Side-chain swaps in an antibody against a host attachment protein

A lysine on a helix of the target, a host attachment protein (possibly just one domain of it), meets three loops of the starting antibody Fv at once. Every structure and outcome here is computed, not measured: the verdicts on binding come from assessing predicted complexes.

Target: MKIDHGTLVAVMDGKKMLLFRNEGDETYPNLVLEQEREQDNPPDHEQATDAPGRAFSSVGPGRSAMEQTDFHRLAEDKFADEAAAMLNKRALANAFDKLIIVAPPKTLGELRGHYHKELESRLVGEVAKDLTGHPVPDIERIVSES

Starting antibody: VH: QVQLQESGPGLVKPSETLSLTCTVSGGSIIDYASDAGWIRQPPGKGLEWIGSIFSGNLIDYNPSLKSRVTISVDTSKNQFSLKMNSMTAADTAVYYCAREEYPVGPSRGSDDHLSRFYWGQGTLVTVSS VL: QSALTQPPSVSGAPGQRVAISCTGSSANIGAGYDVHWYQQLPRTAPKLLIYGNDKRPSGVPDRFSGSQSGTSASLVITGLQPEDEADYFCQSEDYFTDGKVFGTGTKVTVL

In silico complex, binder last:
Amino acid sequence: MKIDHGTLVAVMDGKKMLLFRNEGDETYPNLVLEQEREQDNPPDHEQATDAPGRAFSSVGPGRSAMEQTDFHRLAEDKFADEAAAMLNKRALANAFDKLIIVAPPKTLGELRGHYHKELESRLVGEVAKDLTGHPVPDIERIVSES
Amino acid sequence: QVQLQESGPGLVKPSETLSLTCTVSGGSIIDYASDAGWIRQPPGKGLEWIGSIFSGNLIDYNPSLKSRVTISVDTSKNQFSLKMNSMTAADTAVYYCAREEYPVGPSRGSDDHLSRFYWGQGTLVTVSS
Amino acid sequence: QSALTQPPSVSGAPGQRVAISCTGSSANIGAGYDVHWYQQLPRTAPKLLIYGNDKRPSGVPDRFSGSQSGTSASLVITGLQPEDEADYFCQSEDYFTDGKVFGTGTKVTVL
């Protein structure tokens, strides 16, 4: 897929989004990181402990593994919803002309439920991969070959 | 027609908390393509963005104020609110609530989208002992 | 967040042309965010004058025009009228805060 100059490339998973801008062109991509957004919810190891006055909203005794899994899914869905809202707002504000989204299939599924028409009209394509841990040259190559 | 009305105290003592409410009529504060927020203007000075809610769920704050500002939504009353802690004389200003409805579709800025910017009348908040 | 830079004041005689600059950065206007302009009369809320860089709302005279290039924008008033004496603010959005950024304001004086 072509990465034109000025294209915004959002690389994300359920916890983090990396926003790159292609400062190069379609022949010689140069993805420059402009922003990183992270999930602001506590990680799953934040549990009720013997610490005074801080435990009431987290995890109680006997909490099931299924209940903990539900919190993780809700947090990832909330992050995806907030990421979609931010991208929608930037599209509505005309902050980019072209967008590529790189995210795991589950995250893409959640994002697609929230795309505004102004974001959709700027969406060049989607890459169904988690590349948040990859070096920039790998991201450039994988997106270009997709 | 969307209308915005600020309500709250006109006088706050130093170190105390300001609480303001904006009531929206003629439109919903959870409209998908809208940005609702707070802007202030010290007397004789410029406008400063305080914070905003986009589509009722994405909240962003001015980084210089973020540590003492909370914006919240009450959808049942069609209201959004500002809470600002630790007020000082430098916070004396006219406080506006405002709403921007973004144009949609290929014809951005067509005449049928022209009345998408709304401001309350403003309320003067004085911080004085 | 940085304010957009505007001249503190400009002046002109009735019928003349004045221009107000609005200088931003790569984090706002230069990131592709639209520029809006507001007119503010004494003791009133700001009134939208120009949106989307160069569009006029219904009821705004065609002597007001806007433009944007690079990291800057400009409001031009031709055929200056006494009622144009007011404060003028540009506004854009900031890429890092996802919030509004306002210009420092310009007082237009009609001589």
């Amino acid at each position: 897929m072509k990465i034109d100059h000025g294209t915004l490339v959002a690389v994300m998973d359920g916890k983090k989004m990396l926003l790159f801008r292609n400062e190069g062109d379609e022949t010689y991509p140069n993805l420059v990181l402009e922003q990183e957004r992270e999930q602001d919810n506590p990680p799953d190891h934040e549990q009720a402990t013997d610490a005074p006055g801080r435990a009431f909203s987290s995890v109680g005794p006997g909490r099931s593994a299924m209940e903990q899994t539900d919190f993780h899914r809700l947090a990832e869905d909330k992050f995806a919803d907030e990421a979609a809202a931010m991208l929608n707002k930037r599209a509505l504000a005309n902050a980019f002309d072209k967008l590529i989204i790189v995210a795991p299939p589950k995250t893409l599924g959640e994002l697609r439920g929230h795309y505004h028409k102004e974001l959709e009209s700027r969406l060049v394509g989607e890459v169904a991969k988690d590349l948040t841990g990859h070096p920039v040259p790998d991201i450039e190559r994988i997106v270009s070959e997709s | 027609q969307v209308q915005l009305q600020e309500s709250g105290p006109g006088l706050v003592k130093p170190s105390e908390t300001l609480s303001l409410t904006c009531t929206v009529s003629g439109g919903s504060i959870i409209d998908y393509a809208s940005d609702a927020g707070w802007i202030r203007q010290p007397p004789g000075k410029g406008l400063e963005w305080i914070g905003s809610i986009f589509s009722g769920n994405l909240i962003d704050y001015n980084p210089s104020l973020k540590s003492r500002v909370t914006i919240s939504v009450d959808t049942s009353k069609n209201q959004f609110s500002l809470k600002m802690n630790s007020m000082t004389a430098a916070d004396t200003a006219v406080y506006y609530c405002a709403r921007e409805e973004y144009p949609v579709g290929p014809s951005r800025g067509s005449d049928d989208h022209l009345s998408r910017f709304y401001w309350g009348q403003g309320t003067l908040v004085t911080v004085s002992s | 967040q940085s304010a957009l830079t505007q001249p503190p004041s400009v002046s002109g005689a009735p019928g003349q042309r004045v221009a107000i600059s609005c200088t931003g950065s790569s984090a706002n206007i230069g990131a592709g965010y639209d520029v809006h302009w507001y007119q503010q009369l004494p003791r009133t809320a700001p009134k939208l004058l120009i949106y989307g860089n160069d569009k006029r709302p219904s009821g705004v005279p065609d002597r007001f025009s806007g433009s944007q290039s690079g990291t800057s924008a400009s409001l031009v008033i031709t055929g200056l009228q006494p009622e144009d004496e007011a404060d003028y603010f540009c506004q854009s959005e900031d890429y890092f805060t996802d919030g509004k950024v306002f210009g420092t304001g310009t007082k237009v004086t009609v001589l």

Numbering runs sequentially along each chain. Antibody residues are marked VH or VL, and unmarked residues are the target's. The lysine is K89, which forms a salt bridge with VH D35, lies against VH F54 and shares a backbone hydrogen bond with VL D98. Each design is compared with its parent, the best design up to that point.

1. Is Y to S at VL position 95 bad news for binding? No, it is predicted to be good news. The CDR-L3 tyrosine touches and hydrogen bonds to E34 and R90. Serine gives up those side-chain bonds but still touches E34, keeps the backbone bond to R90 and adds one to Q35. Nearby, VL D98 gains a hydrogen bond to Q35 and contact with M86. A smaller residue may let the loop settle against the target's strand. This design becomes the parent.

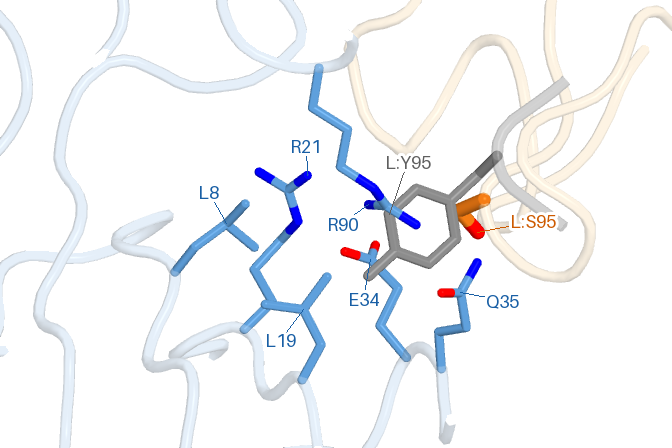
Y to S at VL position 95 near target E34, Q35 and R90, with the old side chain gray, the new one orange and target residues blue. Only one of the repeated predictions is pictured each time, with dashes for its possible hydrogen bonds; the text goes by what most predictions agree on, which may be fewer bonds.

2. What happens to binding when the antibody carries F to L at VH position 54? It is predicted to deteriorate sharply. The CDR-H2 phenylalanine spans A85, K89 and L92 on the helix, whereas leucine reaches only K89. Both are hydrophobic, so the ring's breadth is probably what counts. The parent stays.

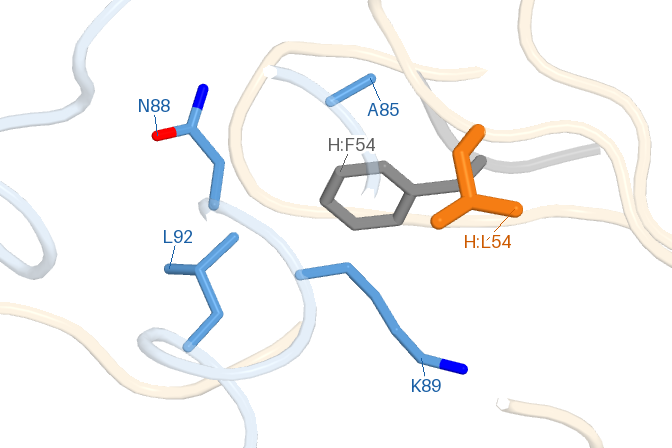
F to L at VH position 54, with target A85, N88, K89 and L92.

3. Does the antibody stick better with F to L at VH position 54 together with Y to S at VL position 33? No, modelled binding is far worse. In the parent, VL Y33 of CDR-L1 hydrogen bonds to R90 and rests on A93 and A95. With both rings gone, the prediction finds no reliable placement, so new contacts cannot be read. The VH swap is already costly alone, leaving the serine's share unclear. Neither is kept.

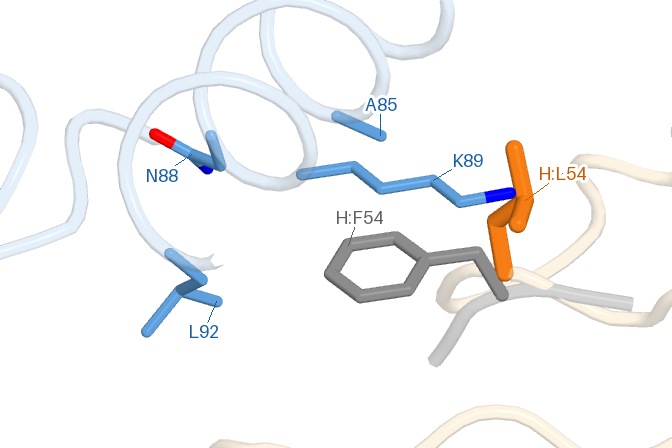
F to L at VH position 54 beside target A85, N88, K89 and L92, with the variant laid onto the parent's pose.

4. Do D to S at VH position 60 and S to G at VH position 110 damage the interface? Yes, predicted binding suffers. VH D60 in CDR-H2 forms a salt bridge with R37, which the neutral serine only grazes. VH position 110 in CDR-H3 has no lasting target contact either way. The lost charge pair is the likelier cause, though glycine could also loosen its loop. Both swaps are dropped.

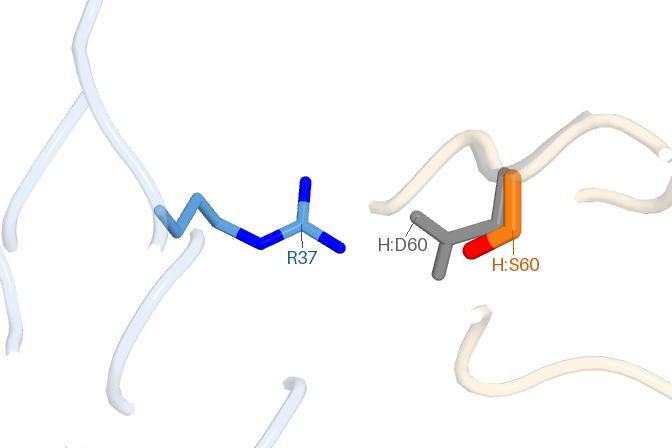
D to S at VH position 60, with target R37.

5. Should a design with N to I at VH position 57 and Y to F at VL position 33 bind worse than the parent? No, it is expected to bind better. In CDR-H2, asparagine only brushes E82 and A85, while isoleucine settles against E82. Phenylalanine loses the tyrosine's hydrogen bond to R90 and its contact with A93, instead lying against R90 and A95. VL F96 now touches E34, and VL D98 gains packing against R90 but loses its salt bridge with R37. Better nonpolar contact may explain the gain, but neither swap can be credited alone. Both enter the new parent.

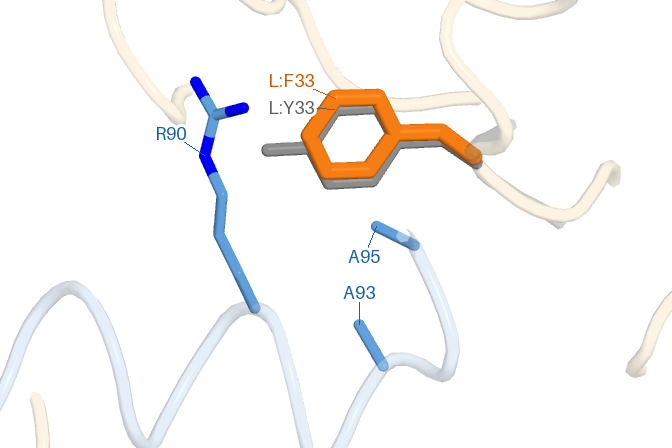
Y to F at VL position 33, with target R90, A93 and A95.

6. How does S to I at VL position 95 change affinity? It lowers it, by prediction. Isoleucine keeps the serine's contact with E34 and backbone bonds to Q35 and R90. However, VL F96 loses touch with E34, while VL D98 regains R37. These small changes explain little, though a branched side chain may crowd the loop. Serine stays.

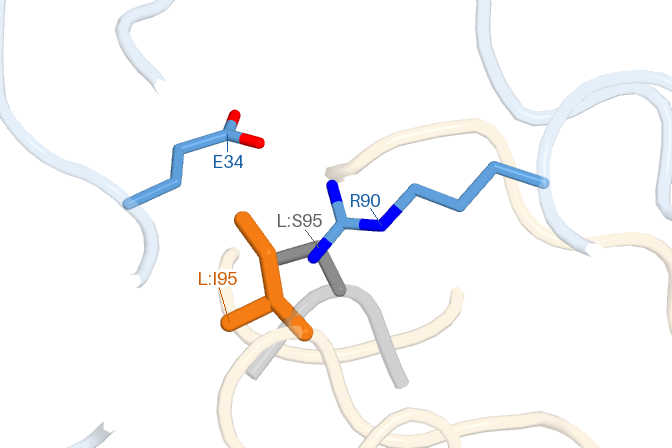
S to I at VL position 95, with target E34 and R90.

7. Is D to N at VL position 54 bad news for binding? It is neither good nor bad in the model. Neither residue makes sustained contact with the target from this CDR-L2 position, so removing the charge seems to matter little. The parent is unchanged.

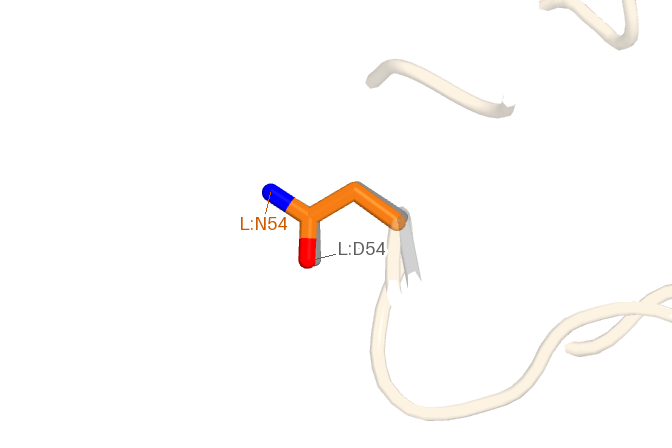
D to N at VL position 54, with no target residue close enough to draw.

8. What happens to binding with L to I at VH position 58? It is predicted to deteriorate. Both isomers lie against E82, A85 and M86 from CDR-H2, and the design even adds contacts elsewhere, including VH I57 with A85 and VL F33 with A93. The contacts do not explain the loss, although branching nearer the backbone may fit less comfortably. Leucine is retained.

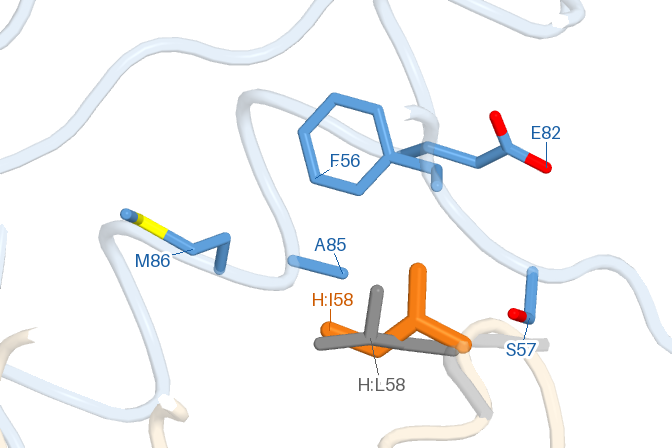
L to I at VH position 58 near target E82, A85 and M86, with the old binder laid onto the new pose.

9. Does D to Y at VH position 60 make the antibody stick better? No, computed binding is worse. Tyrosine abandons the salt bridge with R37 and leans on K89. That lysine exchanges its salt bridge with VH D35 for one with VL E93, and VH L58 loses E82, though VH A33 gains L92. Both replacements tried here forfeit the bridge to R37, suggesting that the negative charge matters. Aspartate stays.

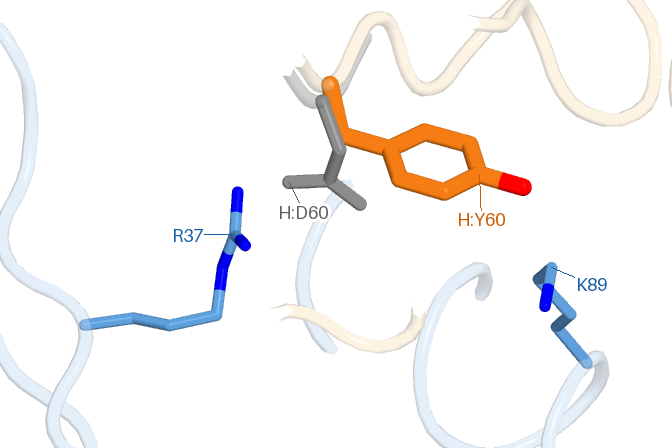
D to Y at VH position 60, with target R37 and K89.

10. Does S back to Y at VL position 95 damage the interface? Yes, binding is predicted to suffer badly. Tyrosine restores its hydrogen bonds to E34 and R90 and keeps the backbone bonds, but its neighbors pay. VL F96 loses both E34 and its backbone bond to Q35, and VL D98 loses Q35 while regaining R37. As with isoleucine, extra bulk seems to cost the rest of the loop more than it supplies. The swap is discarded.

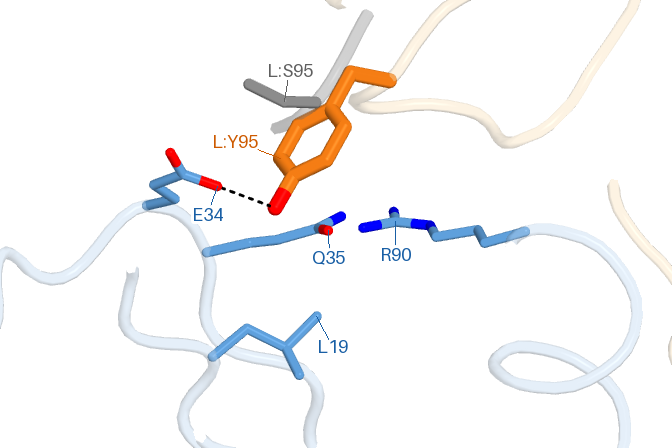
S to Y at VL position 95, with target L19, E34, Q35 and R90.

11. Should L to V at VH position 58 with F to L at VL position 33 bind worse than the parent? Yes, far worse, according to the prediction. Valine still touches E82, A85 and M86, but the new VL leucine keeps only A95 and loses R90. The antibody shifts on the target, breaking the backbone bond from VL A31 to R21 and the contact of VL D98 with M86. Shrinking both side chains may weaken the seating, but the blame cannot be divided. Neither carries forward.

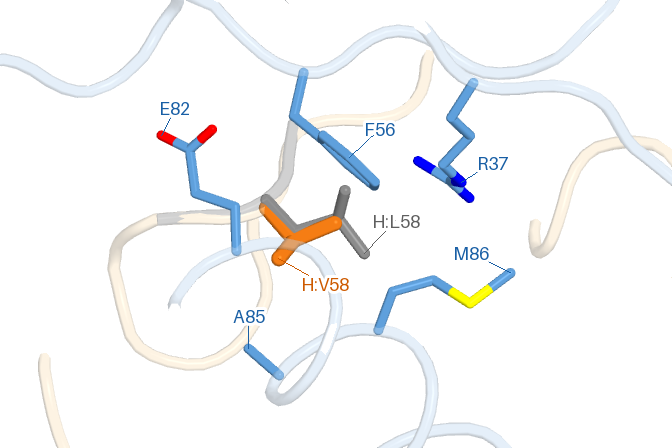
L to V at VH position 58 near target R37, E82, A85 and M86, with the old binder laid onto the new pose.

12. How does F to S at VL position 33 change affinity? The computed affinity falls. The ring covers R90 and A95, whereas serine makes only glancing contact with A93 and A95. VH L58 also loses E82, and the return of the bridge from VL D98 to R37 does not compensate. This patch appears to need a broad side chain, so phenylalanine stays.

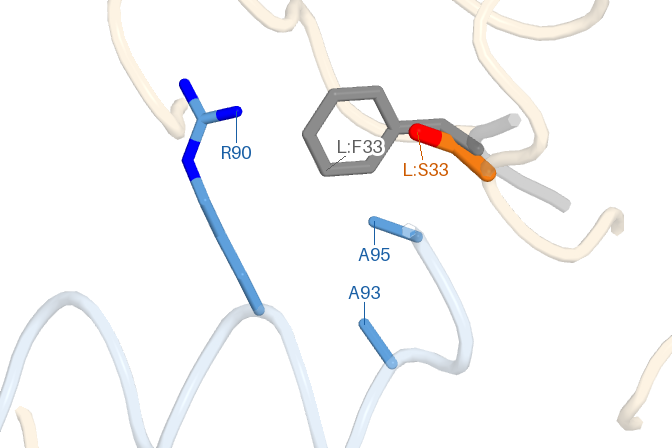
F to S at VL position 33, with target R90, A93 and A95.

13. Is D to L at VL position 98 bad news for binding? Yes, very bad news in the model. The CDR-L3 aspartate pairs with R90, hydrogen bonds to Q35 and touches M86. Leucine lies against K89 and R90 and keeps the backbone bond to K89, but its side chain can make neither polar interaction. VL S95 also loses its bond to Q35, and VH I57 and VH L58 lose E82. This basic spot probably needs a countercharge. The parent stands.

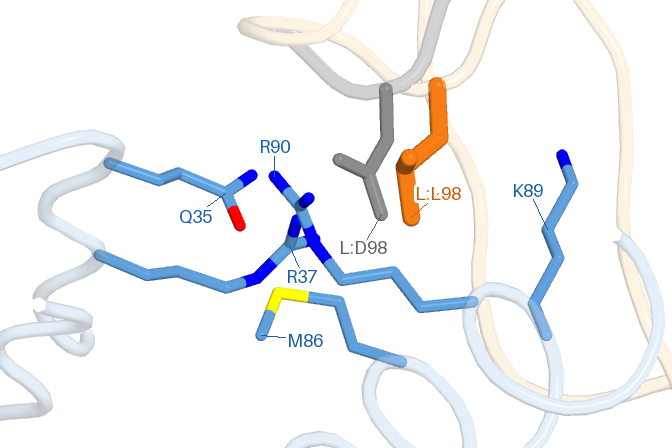
D to L at VL position 98, with target Q35, R37, M86, K89 and R90.

14. What happens to binding with S to E at VH position 55? It is predicted to improve. The CDR-H2 serine has no consistent target contact, while the longer glutamate hydrogen bonds to H116. Contacts also form between VH A33 and L92, VH I57 and A85, and VH V104 and E118. Reaching a polar partner from an idle position may help seat the surrounding loops. The swap is kept.

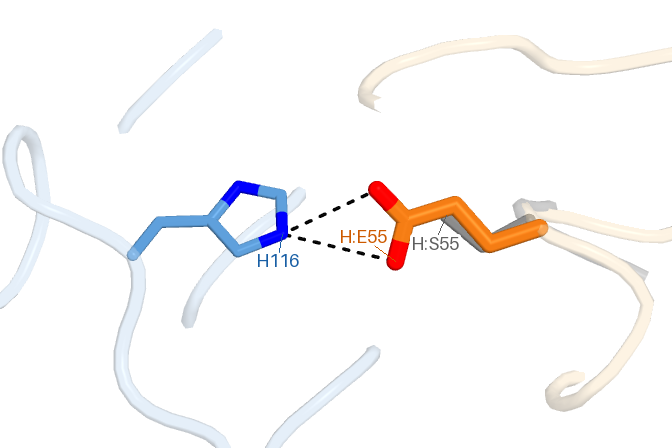
S to E at VH position 55, with target H116.

Design 14 is the best overall, carrying VH E55, VH I57, VL F33 and VL S95. Its interface is confidently modelled, and it is predicted to bind far better than the starting antibody.

Final antibody: VH: QVQLQESGPGLVKPSETLSLTCTVSGGSIIDYASDAGWIRQPPGKGLEWIGSIFEGILIDYNPSLKSRVTISVDTSKNQFSLKMNSMTAADTAVYYCAREEYPVGPSRGSDDHLSRFYWGQGTLVTVSS VL: QSALTQPPSVSGAPGQRVAISCTGSSANIGAGFDVHWYQQLPRTAPKLLIYGNDKRPSGVPDRFSGSQSGTSASLVITGLQPEDEADYFCQSEDSFTDGKVFGTGTKVTVL

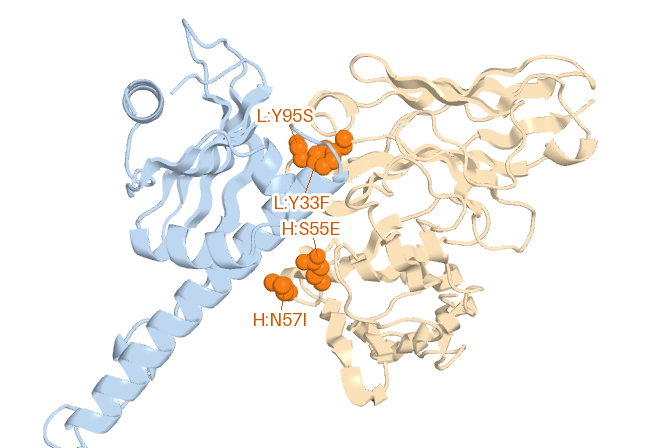
The whole final complex, with the target pale blue, the antibody pale orange and side chains that differ from the start as orange spheres.

What does this target want from a binder? The predictions favor nonpolar cover along its helix: an aromatic ring at VH 54 over A85, K89 and L92, leucine at VH 58 against A85 and M86, and another ring at VL 33 over R90, A93 and A95. Isoleucine at VH 57 fits this picture, though it is never tested alone. They also favor acidic partners for the basic residues, with VH D60 facing R37 and VL D98 facing R90. VH D35 pairs with K89 but is never swapped. Glutamate at VH 55 reaches H116, and a small serine at VL 95 appears to let CDR-L3 bond along the strand at Q35.

The predictions argue against shrinking either ring, replacing the aspartates at VH 60 or VL 98, putting beta-branched residues at VH 58, or adding bulk at VL 95, even when that bulk brings hydrogen bonds of its own.